Side-chain edits in a nanobody modelled against an archaeal UL30 family ribosomal protein

An arginine on one of the target's helices marked the site examined here, a surface on which proline and leucine lie close to loops rich in glutamate. The target was an archaeal ribosomal protein of the UL30 family, possibly a single domain of it, and the binder was a 112-residue nanobody (VHH). All structures and all effects of sequence changes were computed, and none was measured.

Target sequence: MGKEEKPLVAAILIRGMINLPKEVKDTLHMLRMDKKNTCVVYEATPSTLGMMRKVQHVITFGPITKEMYAELIKKRAQPFNDRTTDSRGKIAYNKFKEIDGKKIKPYFHLNNPKGGFGRIKRGVNQGGALGRREEMDSLIKVMM

Starting nanobody sequence: EVQLVESGGGLVQAGGSLRLSCVASGITISSRMMAWYRQPPGNERDWVATISKDDINYADSVKGRFTVSRDNAKNTLYLQMNSLEPEDTATYYCWDYWGFIWGQGTLVTVSS

A model of the two together, with the target as the first chain:
């Protein structure tokens, strides 16, 4: 198993997008988060974390284990059935993720968490739901 | 104020070893998600390794040769580099994921 395994970060959009500045909406679109309860998983890099920090007042995010990501794919992945190529016939790799030879959408739409998010206008350190968490596995599990 | 200070870089012959240190102040590094990155001359920063509470992950290019560890009493992150190759020549940086803080880097030059 010589596979490179960078650490992963997951983010979930937990507040609505009404009255958000254009810059914040643009960052959410770049992250592929366009509605409440959308979950995305990225390699944890300065670039991806920078984007998440920019929008941390409307998302929650943190480390996700590879085991939880695999379960998320198994239970919630939606197949990507649209054209993989642009109008010139070239593959548009930003439209999908490829896992085990299968193409899936680059995001997951999850259910509301059992018991709710709690206080969605406060950070996790203040007993709320927003911003960075120590781990995402527990929240994702109750949203599947 | 949070600071990360790398040291231990230098000139080493291929096949040699070096240990880099990253001393943290203003944060406690125990269980904290931190990384080593490197920037080869004229290139962008590349991921080397990450240490978290329960796990350590390495880039394929360094796996088996490099080891990350930390000393909580000294608040210091280490990178032990063995079997160095000229391709490992780079400025090495430590990174605090959650504080979004880079160190200033330490230069490693590996000669053949």
């Amino acid at each position: 198993m010589g596979k490179e395994e960078k650490p992963l970060v997951a983010a979930i959009l937990i507040r609505g997008m009404i009255n958000l500045p254009k810059e914040v909406k643009d960052t959410l679109h770049m992250l592929r988060m366009d509605k409440k309860n959308t979950c995305v998983v990225y390699e944890a890099t300065p670039s991806t974390l920078g984007m998440m920090r920019k929008v941390q007042h409307v998302i929650t995010f943190g480390p996700i284990t590879k085991e939880m990501y695999a379960e998320l794919i198994k239970k919630r992945a939606q197949p990507f059935n649209d054209r993989t190529t642009d109008s010139r016939g070239k593959i548009a790799y930003n439209k999908f993720k490829e896992i085990d030879g299968k193409k899936i959408k680059p995001y997951f739409h999850l259910n509301n968490p059992k018991g709710g998010f709690g206080r969605i206008k406060r950070g996790v350190n203040q007993g709320g739901a927003l911003g960075r968490r120590e781990e995402m596995d527990s929240l994702i599990k109750v949203m599947m | 104020e949070v600071q990360l200070v790398e040291s231990g870089g230098g000139l080493v012959q291929a096949g040699g070893s070096l240990r880099l240190s990253c001393v943290a102040s203003g944060i406690t590094i125990s269980s904290r998600m931190m990384a080593w990155y490197r920037q080869p001359p004229g290139n962008e920063r590349d991921w080397v390794a990450t240490i978290s509470k329960d796990d350590i992950n390495y880039a394929d290019s360094v796996k088996g040769r490099f080891t990350v560890s930390r000393d909580n009493a000294k608040n210091t992150l280490y990178l032990q580099m063995n079997s160095l190759e000229p391709e490992d020549t780079a400025t090495y940086y430590c990174w605090d994921y959650w504080g979004f803080i880079w160190g200033q880097g330490t230069l490693v030059t590996v000669s053949s």

Residues were numbered sequentially along each chain, without an antibody numbering scheme. Every edit was made in the nanobody, and each mutant was compared with the baseline, the best design up to that point. In the starting model, the nanobody's CDR3 residues Trp95, Tyr97, Trp98 and Phe100 covered a patch that included target Ala44, Pro46, Leu49 and Arg53. Its Met33, Trp47, Thr50 and Asp60 met the target's N-terminal loop, from Glu4 to Pro7.

The M33G/Y97F/G99V mutant showed much weaker predicted binding than the starting design. In the baseline, Met33 of CDR1 had rested on target Pro7, Tyr97 had lain against target Ala44 and Leu49, and Gly99 had only grazed target Arg53. The edits removed a hydrophobic side chain, deleted a hydroxyl and put a branched residue into CDR3. The mutant could not be placed reliably on the target, and the loss could not be assigned to any one edit.

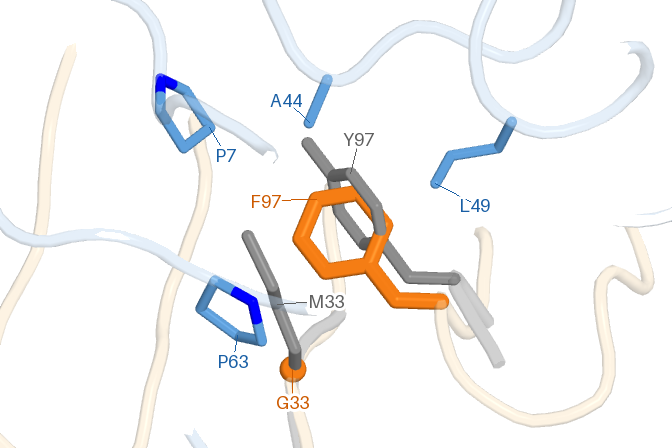
Y97F and M33G laid onto the earlier design's pose near target Pro7, Ala44, Leu49 and Pro63, with old side chains gray, new ones orange and target residues blue. Here and below, any dashes link polar atoms that lie close in one sampled model; some don't hold up in repeat predictions, and the text doesn't count them.

A59Y was expected to hurt binding. Ala59 of CDR2 had made only marginal contact with target Glu4, and the tyrosine mutant had no dependable binding geometry. A large ring may have been hard to accommodate beside the target's N-terminus, although so slight an original contact gave little basis for an explanation.

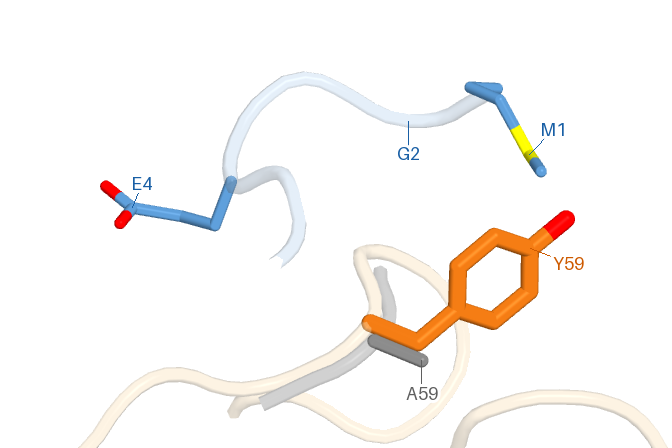
A59Y beside target Met1, Gly2 and Glu4.

With I29V/G99E, the modelled interface deteriorated sharply. Ile29 of CDR1 had no persistent contact with the target, while Gly99 lay at the edge of target Arg53. A glutamate there might in principle have paired with the arginine, but the mutant's position on the target was too uncertain to show this. The contacts did not reveal which edit was responsible.

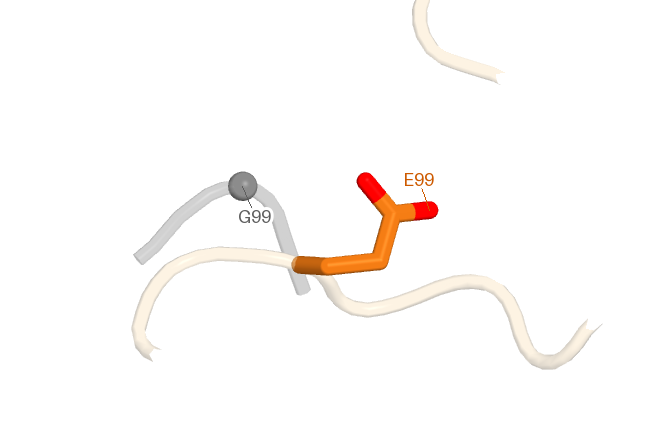
G99E, with no target residue near enough to be drawn.

M33F/T50V/F100V was predicted to be highly damaging. Met33 and the CDR2 residue Thr50 had both touched target Pro7, and Phe100 had spread across target Pro46, Leu49, Gly50 and Arg53. No trustworthy complex emerged for the mutant. Valine may have been too short to cover that helical surface, or a rigid ring may have fitted poorly at position 33, but these possibilities were not separated.

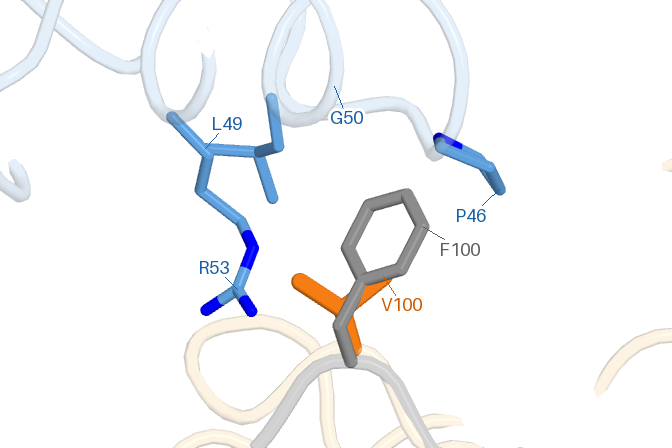
F100V laid onto the earlier design's pose, with target Pro46, Leu49, Gly50 and Arg53.

D55E left predicted binding essentially unchanged. Neither aspartate nor the longer glutamate at this CDR2 position engaged the target consistently. Two hydrogen bonds disappeared elsewhere, from nanobody Asp60 to the backbone of target Glu4 and from the Trp98 backbone to target Arg53, with no evident net cost. The starting design remained the baseline.

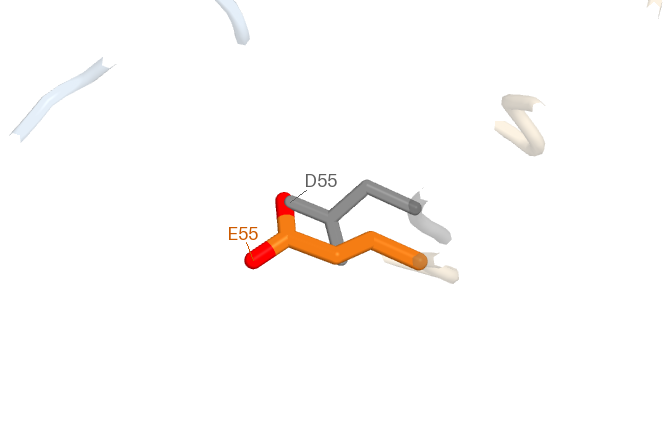
D55E, with no target residue within drawing distance.

Y97F on its own made predicted binding far weaker. Tyr97 had been in contact with target Ala44 and Leu49, and once its hydroxyl was removed the nanobody could no longer be positioned with confidence. The starting model showed no hydrogen bond from that hydroxyl to the target, so the contacts did not account for the size of the effect. This edit could nevertheless have been enough to explain the result for M33G/Y97F/G99V.

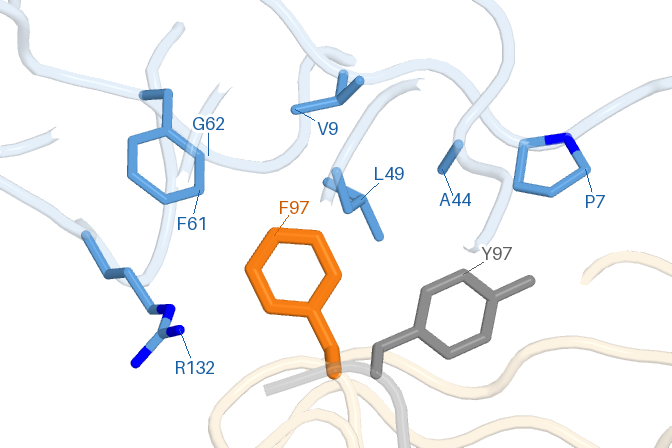
Y97F among target Pro7, Ala44, Leu49, Phe61 and Arg132.

The pair Y97F/G99F was expected to hurt binding severely. Tyr97 again gave up its hydroxyl beside target Ala44 and Leu49, while a bulky ring replaced the glycine that had skirted target Arg53. The binding mode was again unresolved. Because Y97F alone had behaved similarly, the mutant showed only that Phe99 did not rescue it.

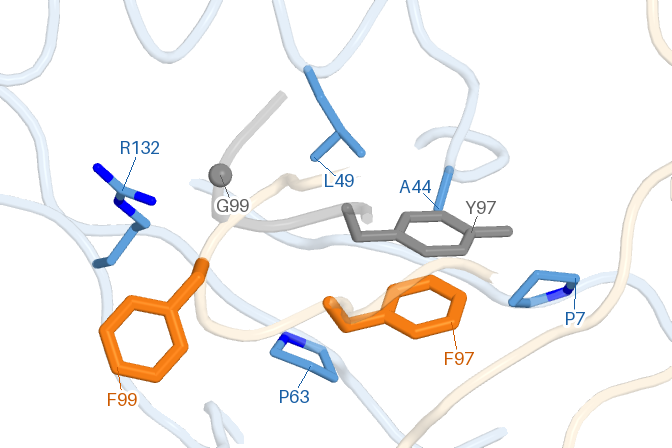
Y97F and G99F with target Pro7, Ala44, Leu49, Pro63 and Arg132.

For M33V, the modelled interface deteriorated greatly. The contact between Met33 and target Pro7 gave way to a model with no reliable placement of the nanobody. Valine is hydrophobic but short and branched near the backbone, which suggested that this position depended on the reach or flexibility of methionine as well as its nonpolar character.

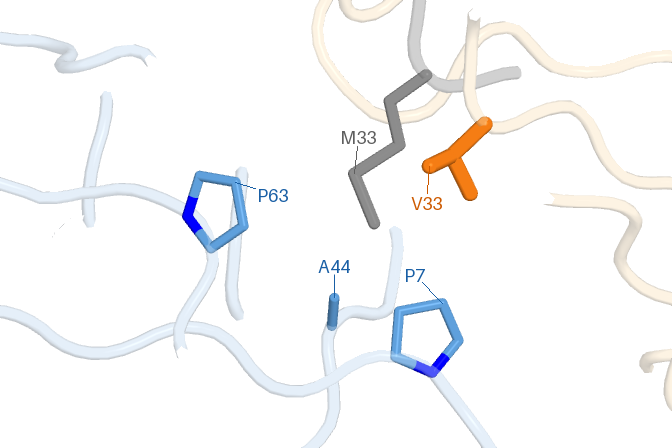
M33V near target Pro7, Ala44 and Pro63.

D54K/N57H/G99D gave stronger predicted binding. In CDR2, Asp54 had made no lasting contact, whereas Lys54 lay against target Thr65 and Glu135 and formed a salt bridge with the latter. Asn57 had just brushed target Glu5, whereas His57 lay along Glu5, Lys6 and Pro7. In CDR3, Asp99 formed a salt bridge with target Arg132 and a backbone hydrogen bond to Arg53.

The surrounding contacts also shifted. Nanobody Met33 moved from target Pro7 to Pro63, which Ser52 now touched as well, and Arg32 came close to the like-charged target Arg132. The hydrogen bonds from Asp60 to target Glu4 and from Trp98 to target Arg53 were lost. Better charge matching and broader packing plausibly outweighed these costs, though no edit could be credited individually. All three were carried forward in the new baseline.

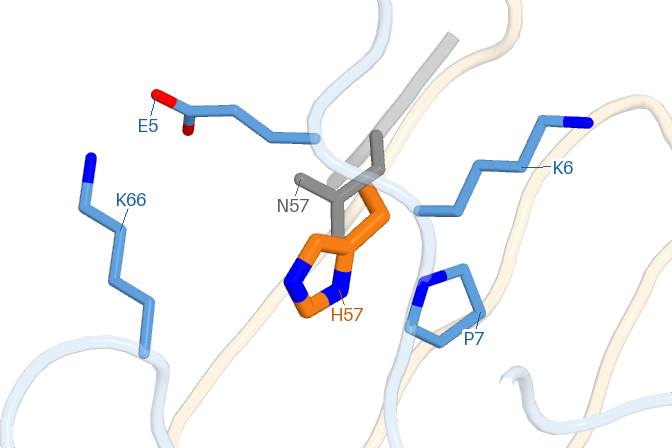
N57H alongside target Glu5, Lys6, Pro7 and Lys66.

D55E, applied to this baseline, was predicted to be advantageous. Asp55 had been only just within reach of target Thr65. Glu55 settled against that threonine and donated or accepted a hydrogen bond at the backbone of target Lys66, at the price of approaching the like-charged Glu67. The backbone hydrogen bond from nanobody Asp99 to target Arg53 disappeared. The same edit had been neutral earlier, so the extra methylene probably became useful only once CDR2 lay nearer the target. It was added to the baseline.

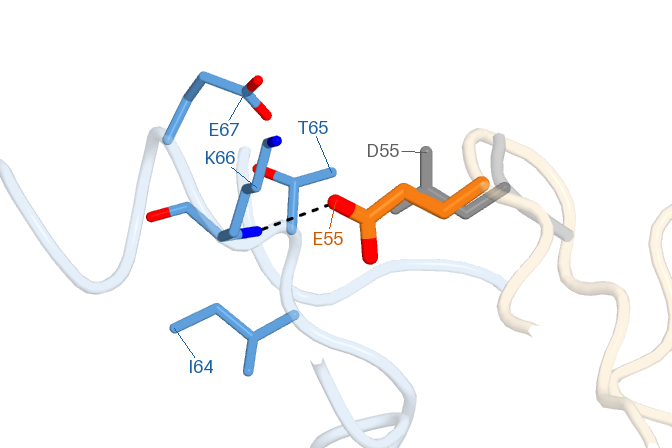
D55E with target Ile64, Thr65, Lys66 and Glu67.

Y97M was predicted to be tolerated, with no clear gain. In this baseline Tyr97 formed a hydrogen bond to the backbone of target Ala44. Methionine gave that up but kept the packing against Ala44 and Leu49. Elsewhere, nanobody Lys54 gained a salt bridge with target Asp137, Trp95 reached target Thr45 and Trp98 reached target Gly62, which may have compensated. Neither ring nor hydroxyl appeared essential in this background, leaving the earlier sensitivity to phenylalanine unexplained. Tyr97 was retained.

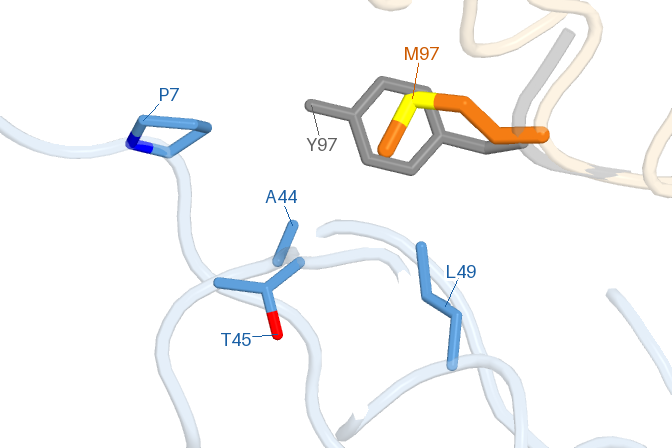
Y97M with target Pro7, Ala44, Thr45 and Leu49.

H57M made little difference to the modelled interface. Methionine covered the same stretch of the target as histidine, Glu5, Lys6 and Pro7, suggesting that bulk mattered more here than the chemistry of the imidazole. The framework residue Tyr37 lost its contact with target Pro46, while Glu55 was no longer close to target Glu67. The baseline kept His57.

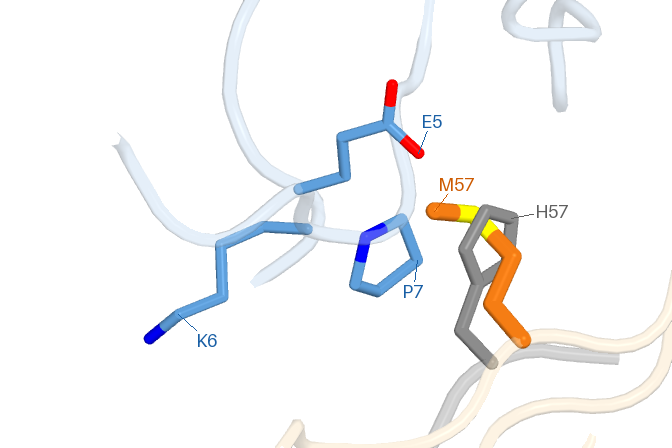
H57M against target Glu5, Lys6 and Pro7.

With W95Y/F100M, the modelled interface improved. Tyr95 kept the contact that tryptophan had made with target Pro46. Met100 stayed on target Gly50 and Arg53 but, unlike phenylalanine, did not touch Pro46. Nearby, nanobody Tyr97 gained packing against target Thr45 and lost its hydrogen bond to Ala44, and the Trp98 backbone regained its hydrogen bond to target Arg53. A smaller ring and a more flexible chain may together have let CDR3 seat better against the helix, but their contributions were not isolated. Both edits entered the baseline.

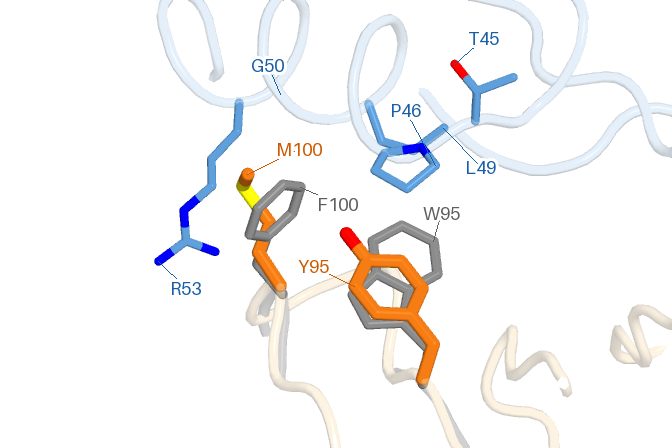
F100M and W95Y with target Thr45, Pro46, Leu49, Gly50 and Arg53.

S52R weakened predicted binding substantially. Arginine preserved the serine's contact with target Pro63 and even added a hydrogen bond to the backbone of target Glu134. However, nanobody Ser31 and Lys53 both lost their packing against Glu134, and Trp47 lost its contact with target Pro7. The long side chain probably displaced its neighbours, costing more than the new bond returned.

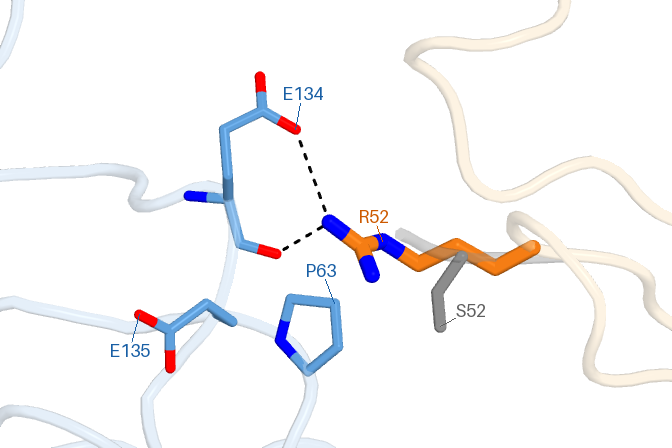
S52R near target Pro63, Glu134 and Glu135.

S31R/K53D/E55G was predicted to be very damaging. Arg31 touched target Glu134, as serine had. Asp53 also remained against Glu134, but an acid now stood where Lys53 had formed a salt bridge. Gly55 gave up both the packing on target Thr65 and the hydrogen bond to Lys66. Also lost were the Lys54 salt bridge with target Glu135, the His57 contact with target Lys6 and the Asp60 backbone hydrogen bond to target Glu4. Charge reversal and the missing side chain were both likely contributors to this general loosening, in unknown proportions.

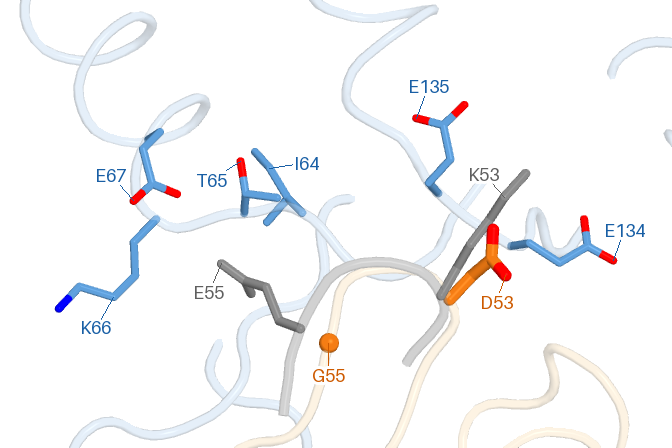
E55G and K53D with target Thr65, Lys66, Glu67, Glu134 and Glu135.

M33G alone was expected to hurt binding badly. Met33 by now lay against target Ala44 and Pro63, and without its side chain no credible complex was obtained. Together with M33V, this suggested that methionine filled a space between the proteins that smaller residues left empty, even after its partners on the target had changed.

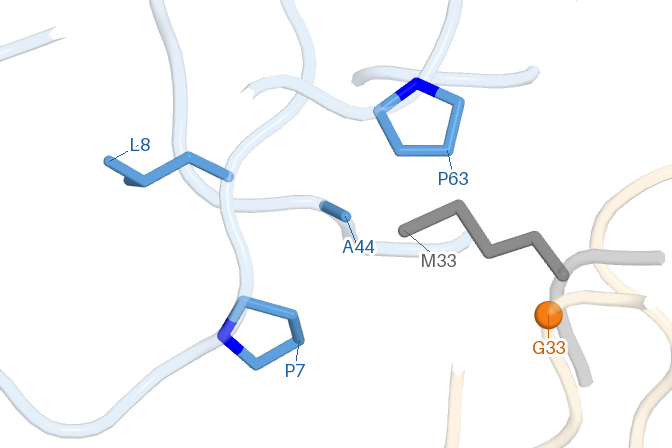
M33G with target Pro7, Leu8, Ala44 and Pro63.

Predicted binding held about level with S30V/Y95F/D99T. Val30, like serine, made only glancing contact with target Glu134, and Phe95 sat on target Pro46 as tyrosine had. Thr99 lost the salt bridges that Asp99 had formed with target Arg53 and Arg132, while nanobody Met100 gained contact with Pro46. Those salt bridges therefore either contributed little or were offset by the other changes. The edits were not adopted.

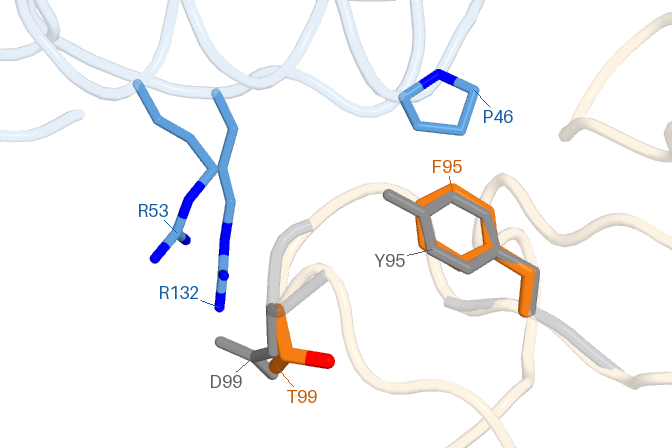
D99T and Y95F with target Pro46, Arg53 and Arg132.

The best design overall carried D54K/D55E/N57H/W95Y/G99D/F100M. Its predicted binding was much stronger than that of the starting nanobody, and its interface was modelled with confidence.

Final nanobody sequence: EVQLVESGGGLVQAGGSLRLSCVASGITISSRMMAWYRQPPGNERDWVATISKKEIHYADSVKGRFTVSRDNAKNTLYLQMNSLEPEDTATYYCYDYWDMIWGQGTLVTVSS

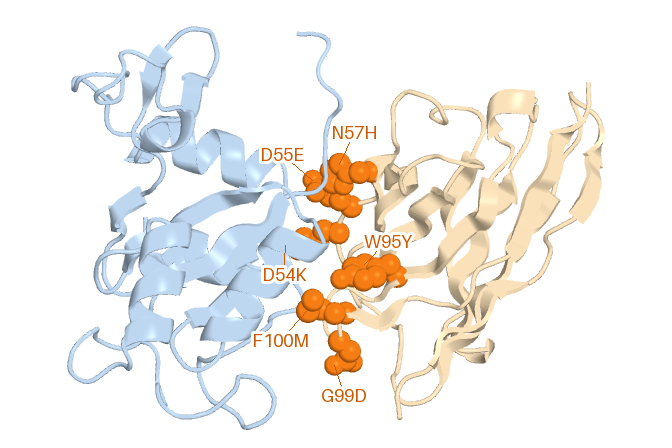
The whole final complex, with the target pale blue, the nanobody pale orange and side chains that differ from the start shown as orange spheres.

The predictions favored a binder that covered the target's largely nonpolar patch with closely fitted side chains. The clearest requirement was methionine at nanobody position 33, against target Ala44 and Pro63. Position 95 accepted an aromatic ring on target Pro46, position 97 took tyrosine or methionine against Ala44 and Leu49, and methionine at position 100 suited Gly50 and Arg53. Trp98, which was never edited, spanned target Leu49, Phe61, Pro63 and Arg132.

Around this core, the models favored lysines at nanobody positions 53 and 54 facing target Glu134 and Glu135, glutamate at 55 reaching Thr65 and the Lys66 backbone, and histidine or methionine at 57 along Glu5 to Pro7. Asp99 complemented target Arg53 and Arg132 but appeared replaceable. The predictions disfavored shortening residue 33 and placing arginine at 52, as well as phenylalanine at 97 and tyrosine at 59 in the starting background. An acid at 53 and glycine at 55 were also disfavored, although these were tested only in combination.